Mutations in a nanobody designed against a PemK family protein

Target, a PemK family protein from Halobacteria (possibly a single domain): MSVERGDVVWSDDPFKDGAAGRPWLVLNDEMHPFGDEQHMAVALSTSGHDAAIPIREADWIDGGTPKRSYVLPWAIHSPQRADVTHRQGRLDAAIVTRTVEQLLAYIEPDE

Starting nanobody, numbered sequentially along the chain: DVQLVESGGGLVQPGGSLRLSCAASESIDEDDAMAWYRQGPGEQRELVAVIFSGGRTSYADSVKGRFTISRDNAKNMVYLLMSNLRPEDTAVYYCNRLNGEPWGQGTQVTVSS

This is the structural model for those sequences.
Amino acid sequence: MSVERGDVVWSDDPFKDGAAGRPWLVLNDEMHPFGDEQHMAVALSTSGHDAAIPIREADWIDGGTPKRSYVLPWAIHSPQRADVTHRQGRLDAAIVTRTVEQLLAYIEPDE
Amino acid sequence: DVQLVESGGGLVQPGGSLRLSCAASESIDEDDAMAWYRQGPGEQRELVAVIFSGGRTSYADSVKGRFTISRDNAKNMVYLLMSNLRPEDTAVYYCNRLNGEPWGQGTQVTVSS
């Protein structure tokens, strides 16, 4: 299964014991030094935080989620390719860009 | 709590067609997305087709144009119409809610001359 930037994949949630999994938005491209074996991703959630990025129907290139979901730019995980169960959709490049910009705003050093 | 029973699999020649059925033990929530997955020999289970509550569908690239998912909420049924079958479609097919658990027994589809 090929996994690329903008893909939404179902994989384990490292913060929940016994959880079935959750959707993750893949942010890395082919420049990732271990891109065939792991990814850089952020969580999707059905809970709308003020800082979360809402996903609209038009933002899906294909696939989707059953309920309205939000991208959580702070909820970072590096899922192993072997732990990815499946790809369930792909989000438009604009959402990916907005997510990366917000993530960078959180970690970009001040003067 | 909801049990899902797959049926309709079998042995079919390449280019043939099958219709898989998925019967739910209770009413399927109309707001749930329903899906077909498959698992070939020695492979991970993969998502094949999804039907969302509004009727929009999505398909894996490997089956686009050949498979059609549908649902009949009045009968608590989900279907997968498979046409122009290929040997690489050989797998156990499972029905579930998108990202749901637990899994049923599945139904075996074997495409062989």
């Amino acid at each position: 299964m090929s996994v690329e930037r903008g893909d939404v994949v179902w994989s384990d949630d490292p913060f929940k014991d016994g959880a079935a999994g959750r959707p993750w938005l893949v942010l890395n491209d082919e420049m990732h030094p271990f891109g065939d074996e792991q990814h850089m991703a952020v969580a999707l959630s059905t809970s709308g935080h003020d800082a979360a990025i809402p996903i609209r129907e038009a933002d899906w290139i294909d696939g989707g989620t059953p309920k309205r979901s939000y991208v959580l730019p702070w909820a970072i995980h590096s899922p192993q390719r072997a732990d990815v169960t499946h790809r369930q959709g792909r989000l438009d490049a604009a959402i990916v860009t907005r997510t990366v910009e917000q993530l960078l705003a959180y970690i970009e050093p001040d003067e | 709590d909801v049990q899902l029973v797959e049926s309709g699999g079998g042995l079919v020649q390449p280019g043939g067609s099958l219709r898989l059925s998925c019967a739910a033990s209770e009413s399927i929530d109309e707001d749930d997305a329903m899906a077909w997955y498959r698992q070939g020999p020695g492979e991970q289970r993969e998502l094949v087709a999804v039907i969302f509550s509004g009727g929009r569908t999505s398909y894996a690239d490997s089956v686009k144009g050949r498979f059609t998912i549908s649902r009949d909420n009045a009968k608590n049924m989900v279907y997968l119409l498979m046409s122009n079958l290929r040997p690489e479609d050989t797998a156990v097919y499972y029905c579930n809610r998108l990202n749901g658990e637990p899994w049923g027994q599945g139904t075996q589809v074997t495409v062989s001359s």

All structures and binding effects described here were predicted by computation, and none is an experimental finding.

Trial 1. The mutations evaluated were A33F and N99D, and the resulting binder was predicted to bind far more loosely than its parent, the starting design. Ala33 (CDR1) had rested against target Pro66, while Asn99 (CDR3) had lain against target Trp10 and hydrogen-bonded to His86 and Gln88. The variant had no reliable placement. Either the added bulk or the loss of the amide donor could have been responsible.

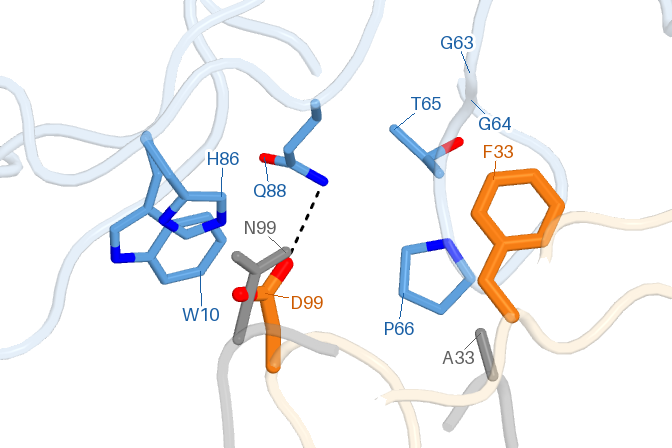
A33F and N99D near target Trp10, Pro66, His86 and Gln88, with old side chains gray, new ones orange and target residues blue. Throughout, dashed lines are the polar contacts of just the one model drawn; the text follows the consensus of the predictions, so the two can differ.

Trial 2. With F52Y and R56A, both in CDR2, predicted binding was much weaker. Phe52 had covered the target's Gly63–Thr65 loop, and Arg56 had formed a salt bridge with target Glu57 and a hydrogen bond to the Gly63 backbone. Alanine can make neither bond, but the added tyrosine hydroxyl may also have contributed.

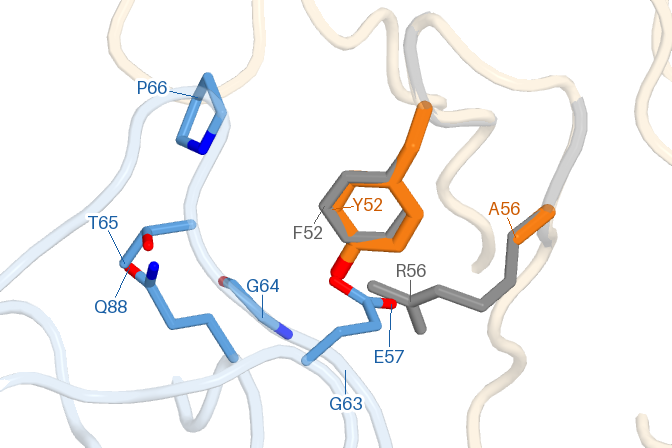
F52Y and R56A, overlaid on the parent's pose, near target Glu57 and Gly63–Pro66.

Trial 3. After M34E and R56N, the binder likely bound far more loosely. Met34 (CDR1) had no steady target contact and usually faces a nanobody's core, where a charge could disturb folding. Asparagine at 56 lacked the reach and charge that had paired arginine with target Glu57. The two effects could not be separated.

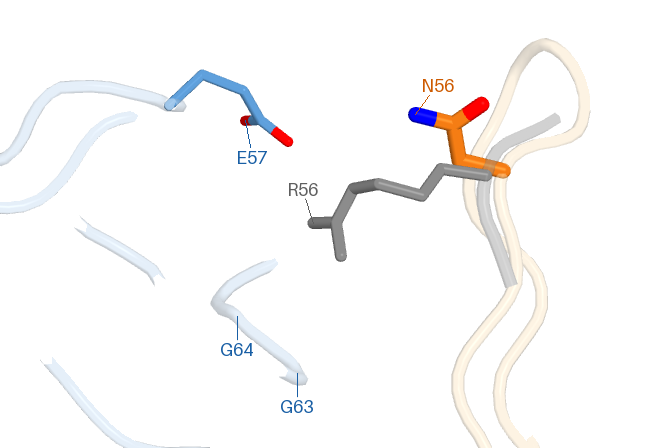
R56N, overlaid on the parent's pose, near target Glu57, Gly63 and Gly64.

Trial 4. Predicted affinity following D31N and S58L increased relative to the parent. Residue 31 (CDR1) only grazed target Pro66 before and after. In CDR2, Ser58's hydrogen bond to the target Gly63 backbone gave way to leucine packing against Gly63, Arg87 and Gln88. Binder Arg56 also settled against Gly63, although binder Lys64 approached the like-charged target Arg87. The contacts pointed to Leu58 as the likelier contributor, without isolating it. Both mutations passed into the new parent.

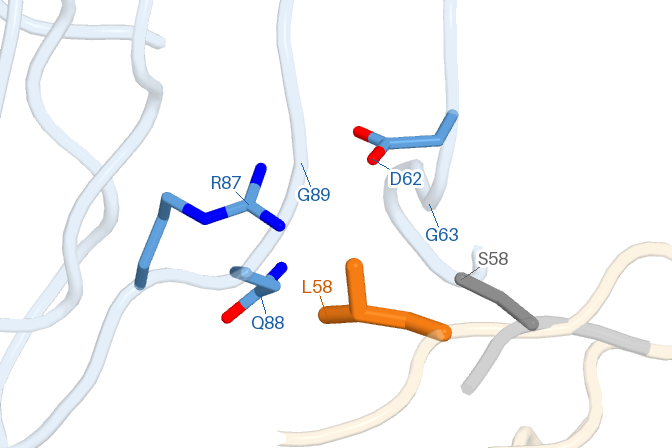
S58L near target Asp62, Gly63 and Arg87–Gly89.

Trial 5. N99W was evaluated next, giving a much looser predicted binder than the parent. No dependable complex emerged. The indole was probably unable to fit beside target Trp10 while reproducing the amide's hydrogen bonds to His86 and Gln88.

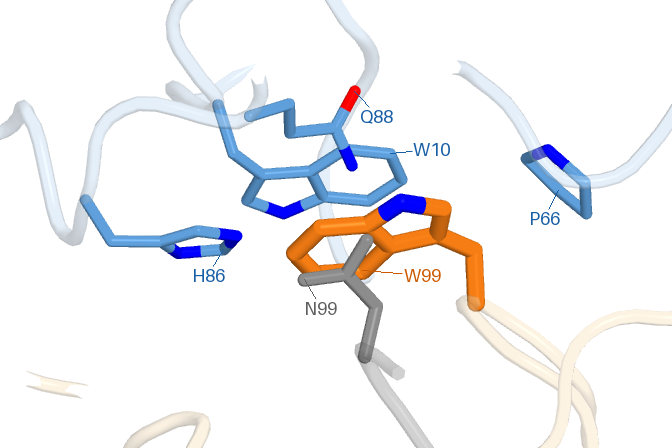
N99W near target Trp10, Pro66, His86 and Gln88.

Trial 6. For F52M with N99Y, modelled binding was far weaker. A flexible chain replaced the flat ring over target Gly63–Thr65, and a large phenol replaced the compact amide beside target His86 and Gln88. Either change could have unsettled the interface.

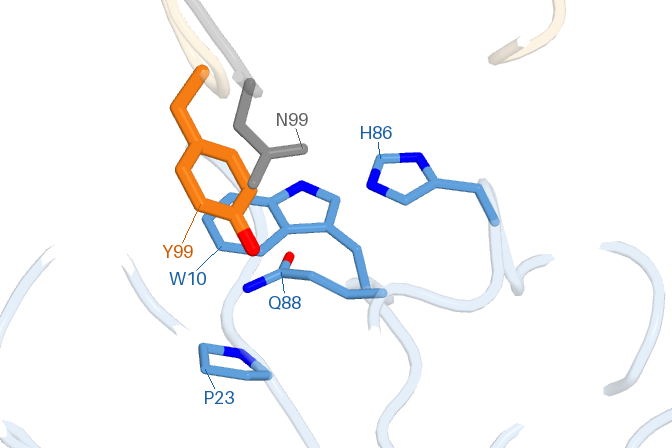
N99Y, overlaid on the parent's pose, near target Trp10, Pro23, His86 and Gln88.

Trial 7. After L58T and N99H, the binder was expected to bind much more loosely. Threonine offered less nonpolar surface to target Gly63, Arg87 and Gln88. Histidine can hydrogen-bond, but its geometry may not have matched asparagine's at target His86 and Gln88. This trial could not apportion the loss.

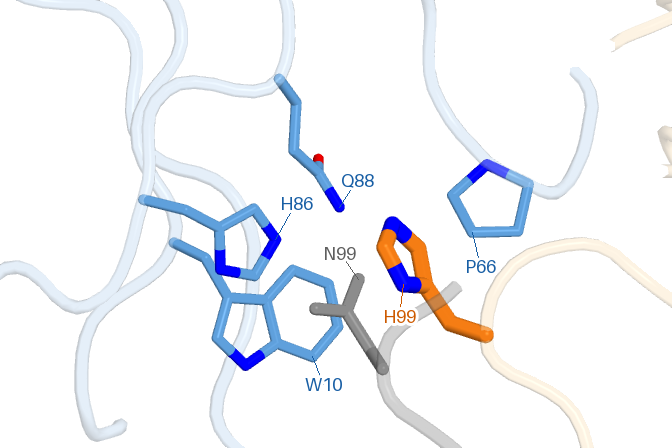
N99H near target Trp10, Pro66, His86 and Gln88.

Trial 8. Computed affinity following F52I and R56Y fell sharply. Isoleucine removed the aromatic face from the target's glycine-rich loop, and tyrosine could not retain the salt bridge with target Glu57. With the variant's position uncertain, both explanations remained open.

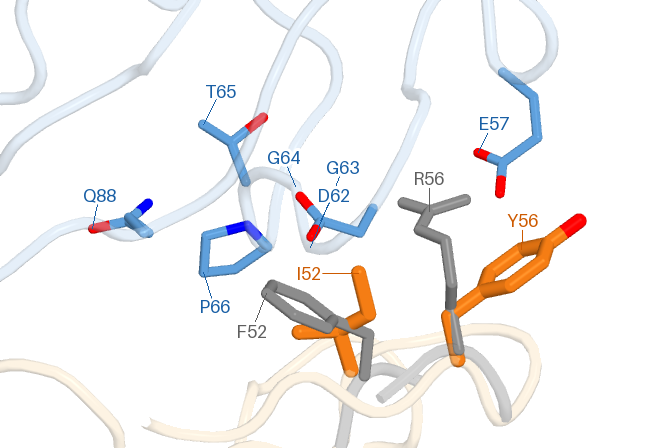
F52I and R56Y, overlaid on the parent's pose, near target Glu57, Asp62–Pro66 and Gln88.

Trial 9. The mutation evaluated was L98I, and the result was a far looser predicted binder. Leu98 (CDR3) lay against target Gln88 in the parent, having touched Pro66 in the starting design. That modest contact did not explain so large a loss. Branching nearer the backbone may have disturbed CDR3 and the neighboring Asn99.

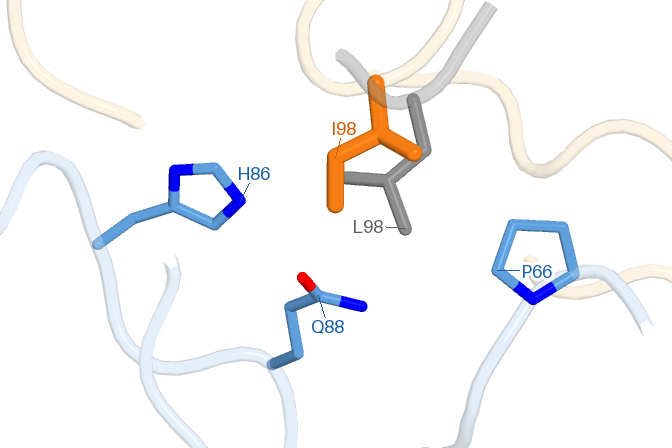
L98I near target Pro66, His86 and Gln88.

Trial 10. With F52Y and T57Q, predicted binding was much weaker. Thr57 (CDR2) had only brushed target Gly63, whereas Phe52 lay across Gly63–Thr65. Both variants containing Tyr52 had now fared poorly, suggesting little tolerance for the hydroxyl, although each carried a second mutation.

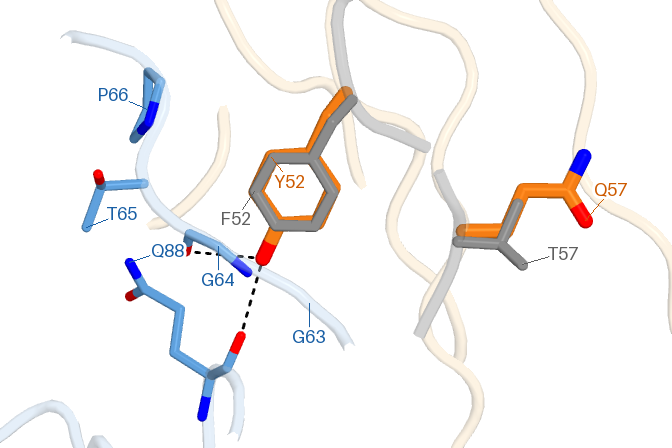
F52Y and T57Q near target Gly63–Pro66 and Gln88.

Trial 11. After L58T alone, the binder likely bound far more loosely, so this mutation was sufficient for a loss like that in trial 7. The short, branched threonine probably could not span target Gly63, Arg87 and Gln88 as leucine had. Polarity alone was an incomplete explanation, since serine had supported a complex in the starting design.

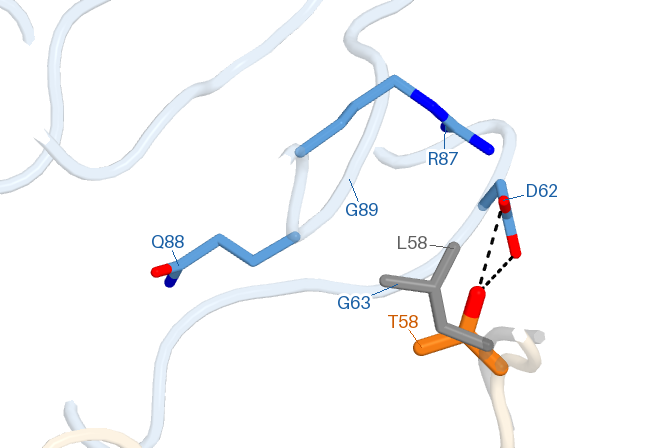
L58T near target Asp62, Gly63 and Arg87–Gly89.

Trial 12. Predicted affinity following N99G dropped steeply. Glycine removed the side chain that had met target Trp10, His86 and Gln88, and may have made CDR3 more mobile. Because it added no bulk, crowding could not be the only constraint at this position.

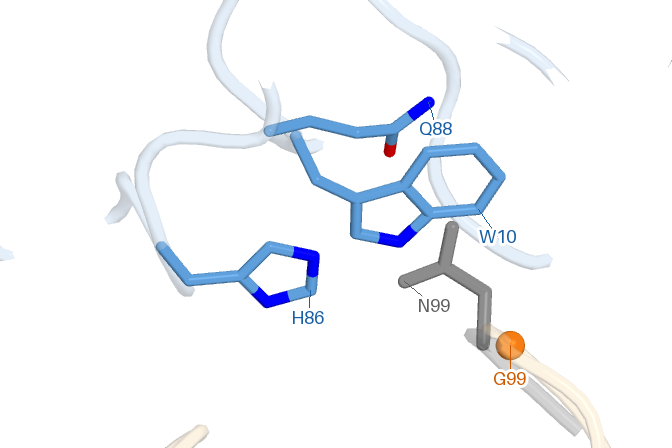
N99G, overlaid on the parent's pose, near target Trp10, His86 and Gln88.

Trial 13. A33L was evaluated, and the resulting binder was predicted to be much weaker than the parent. Alanine's methyl group had sat against target Pro66, and the leucine variant could not be placed with confidence. Limited room beside the proline would explain this and would also fit the phenylalanine variant of trial 1.

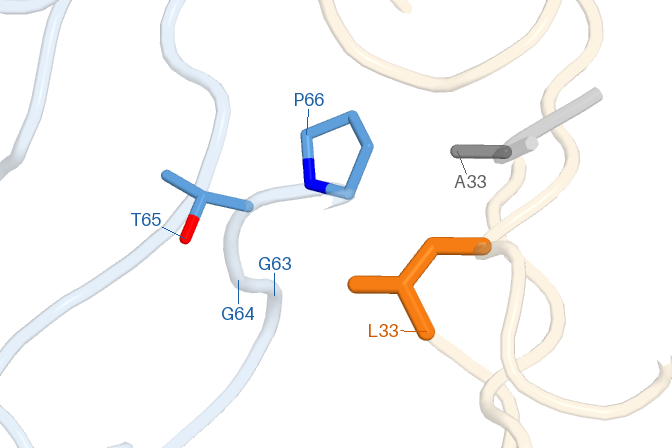
A33L near target Gly63–Pro66.

Trial 14. For L58N, modelled binding was far looser. Asparagine resembles leucine in shape, but its amide is costly to bury without well-placed partners. It presumably replaced neither leucine's packing against target Gly63, Arg87 and Gln88 nor the original serine's backbone hydrogen bond.

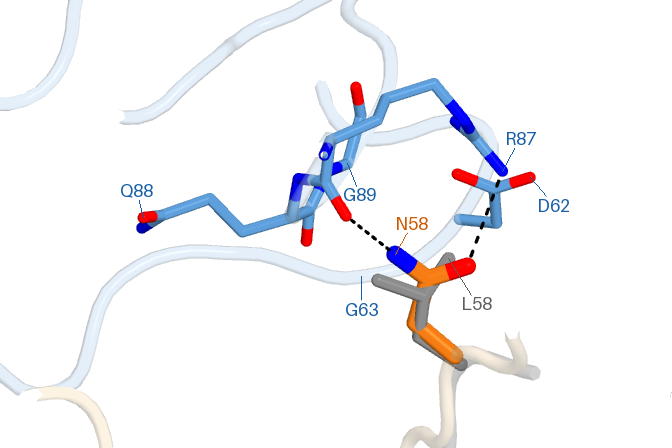
L58N near target Asp62, Gly63 and Arg87–Gly89.

Trial 15. After N99K, the binder was expected to bind much more loosely. Lysine is long and charged, and its side chain can only donate hydrogen bonds. Like the other replacements here, it apparently could not reproduce asparagine's fit against target Trp10, His86 and Gln88.

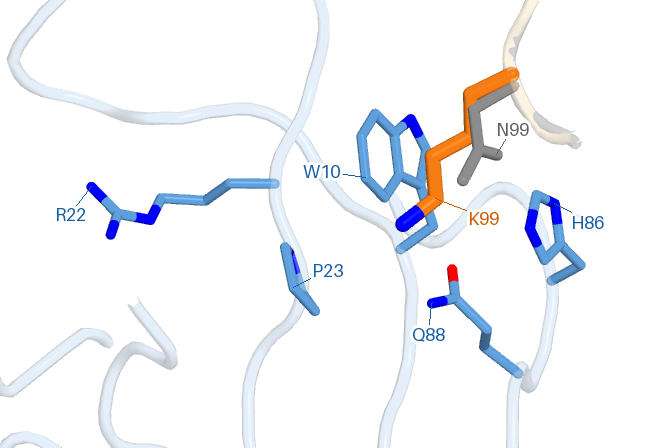
N99K, overlaid on the parent's pose, near target Trp10, Arg22, Pro23, His86 and Gln88.

Trial 16. Predicted affinity following L58F rose greatly. Phenylalanine kept leucine's contacts with target Gly63, Arg87 and Gln88 and extended them to Asp62 and Gly89. Binder Phe52 reached target Pro66, Thr57 formed a backbone-to-backbone hydrogen bond with target Gly63, and framework Asp61 gained a salt bridge with target Arg87, while Leu98 left target Gln88. The broad ring seemingly filled the space between the target's loop and strand more completely, seating CDR2 more closely. This variant became the parent.

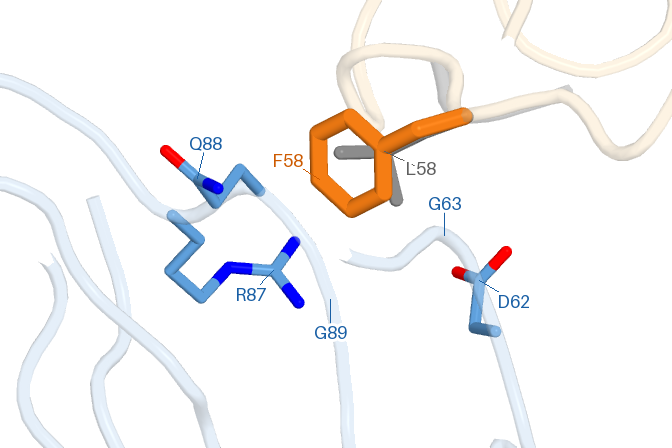
L58F near target Asp62, Gly63 and Arg87–Gly89.

Trial 17. The mutation evaluated was R56V, which gave a far looser predicted binder than the parent. Arg56 had paired with target Glu57, lain against Trp60 and Gly63, and hydrogen-bonded to the Gly63 backbone. Short, nonpolar valine could supply neither the reach nor the polar bonds. This single mutation supported the importance of arginine suggested by the earlier pairs.

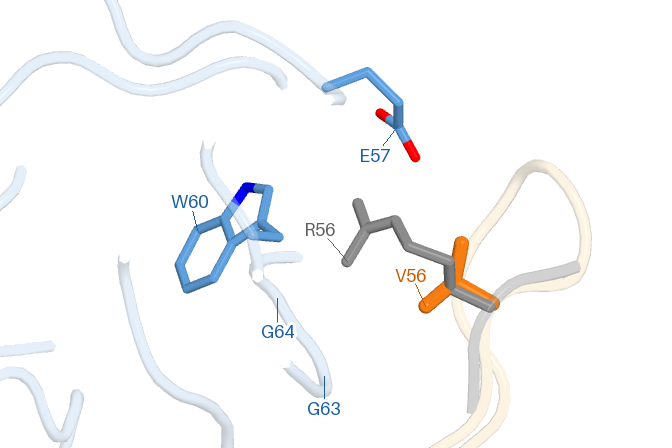
R56V, overlaid on the parent's pose, near target Glu57, Trp60, Gly63 and Gly64.

The best design was that of trial 16, carrying D31N and S58F relative to the start. It was predicted to bind far more tightly than the starting nanobody, with moderate confidence in the modelled interface.

Final sequence: DVQLVESGGGLVQPGGSLRLSCAASESIDENDAMAWYRQGPGEQRELVAVIFSGGRTFYADSVKGRFTISRDNAKNMVYLLMSNLRPEDTAVYYCNRLNGEPWGQGTQVTVSS

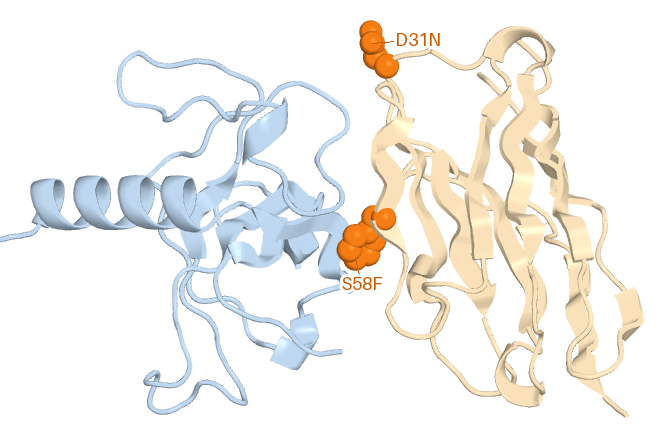
The final complex, with the target pale blue, the binder pale orange and side chains that differ from the start as orange spheres.

The predictions favored a binder that engaged both the target's Asp62–Pro66 loop and its His86–Gly89 strand. A large hydrophobic side chain at binder position 58 bridged them, with phenylalanine the best tried. Arginine at 56 supplied the length and charge to reach target Glu57, and asparagine at 99 provided a compact amide for target Trp10, His86 and Gln88. Small Ala33 and Leu98 met target Pro66. Phe52 covered the loop, although it was never mutated alone. The framework added Leu47 against target His86 and salt bridges from Asp61 to target Arg87 and from Lys64 to target Asp62.

The predictions disfavored bulk at binder position 33, threonine or asparagine at 58, isoleucine at 98, and every variant that replaced Arg56 or Asn99. Those variants all lacked a reliable modelled complex, so the reasons offered for their losses remain inferences from the parent's contacts.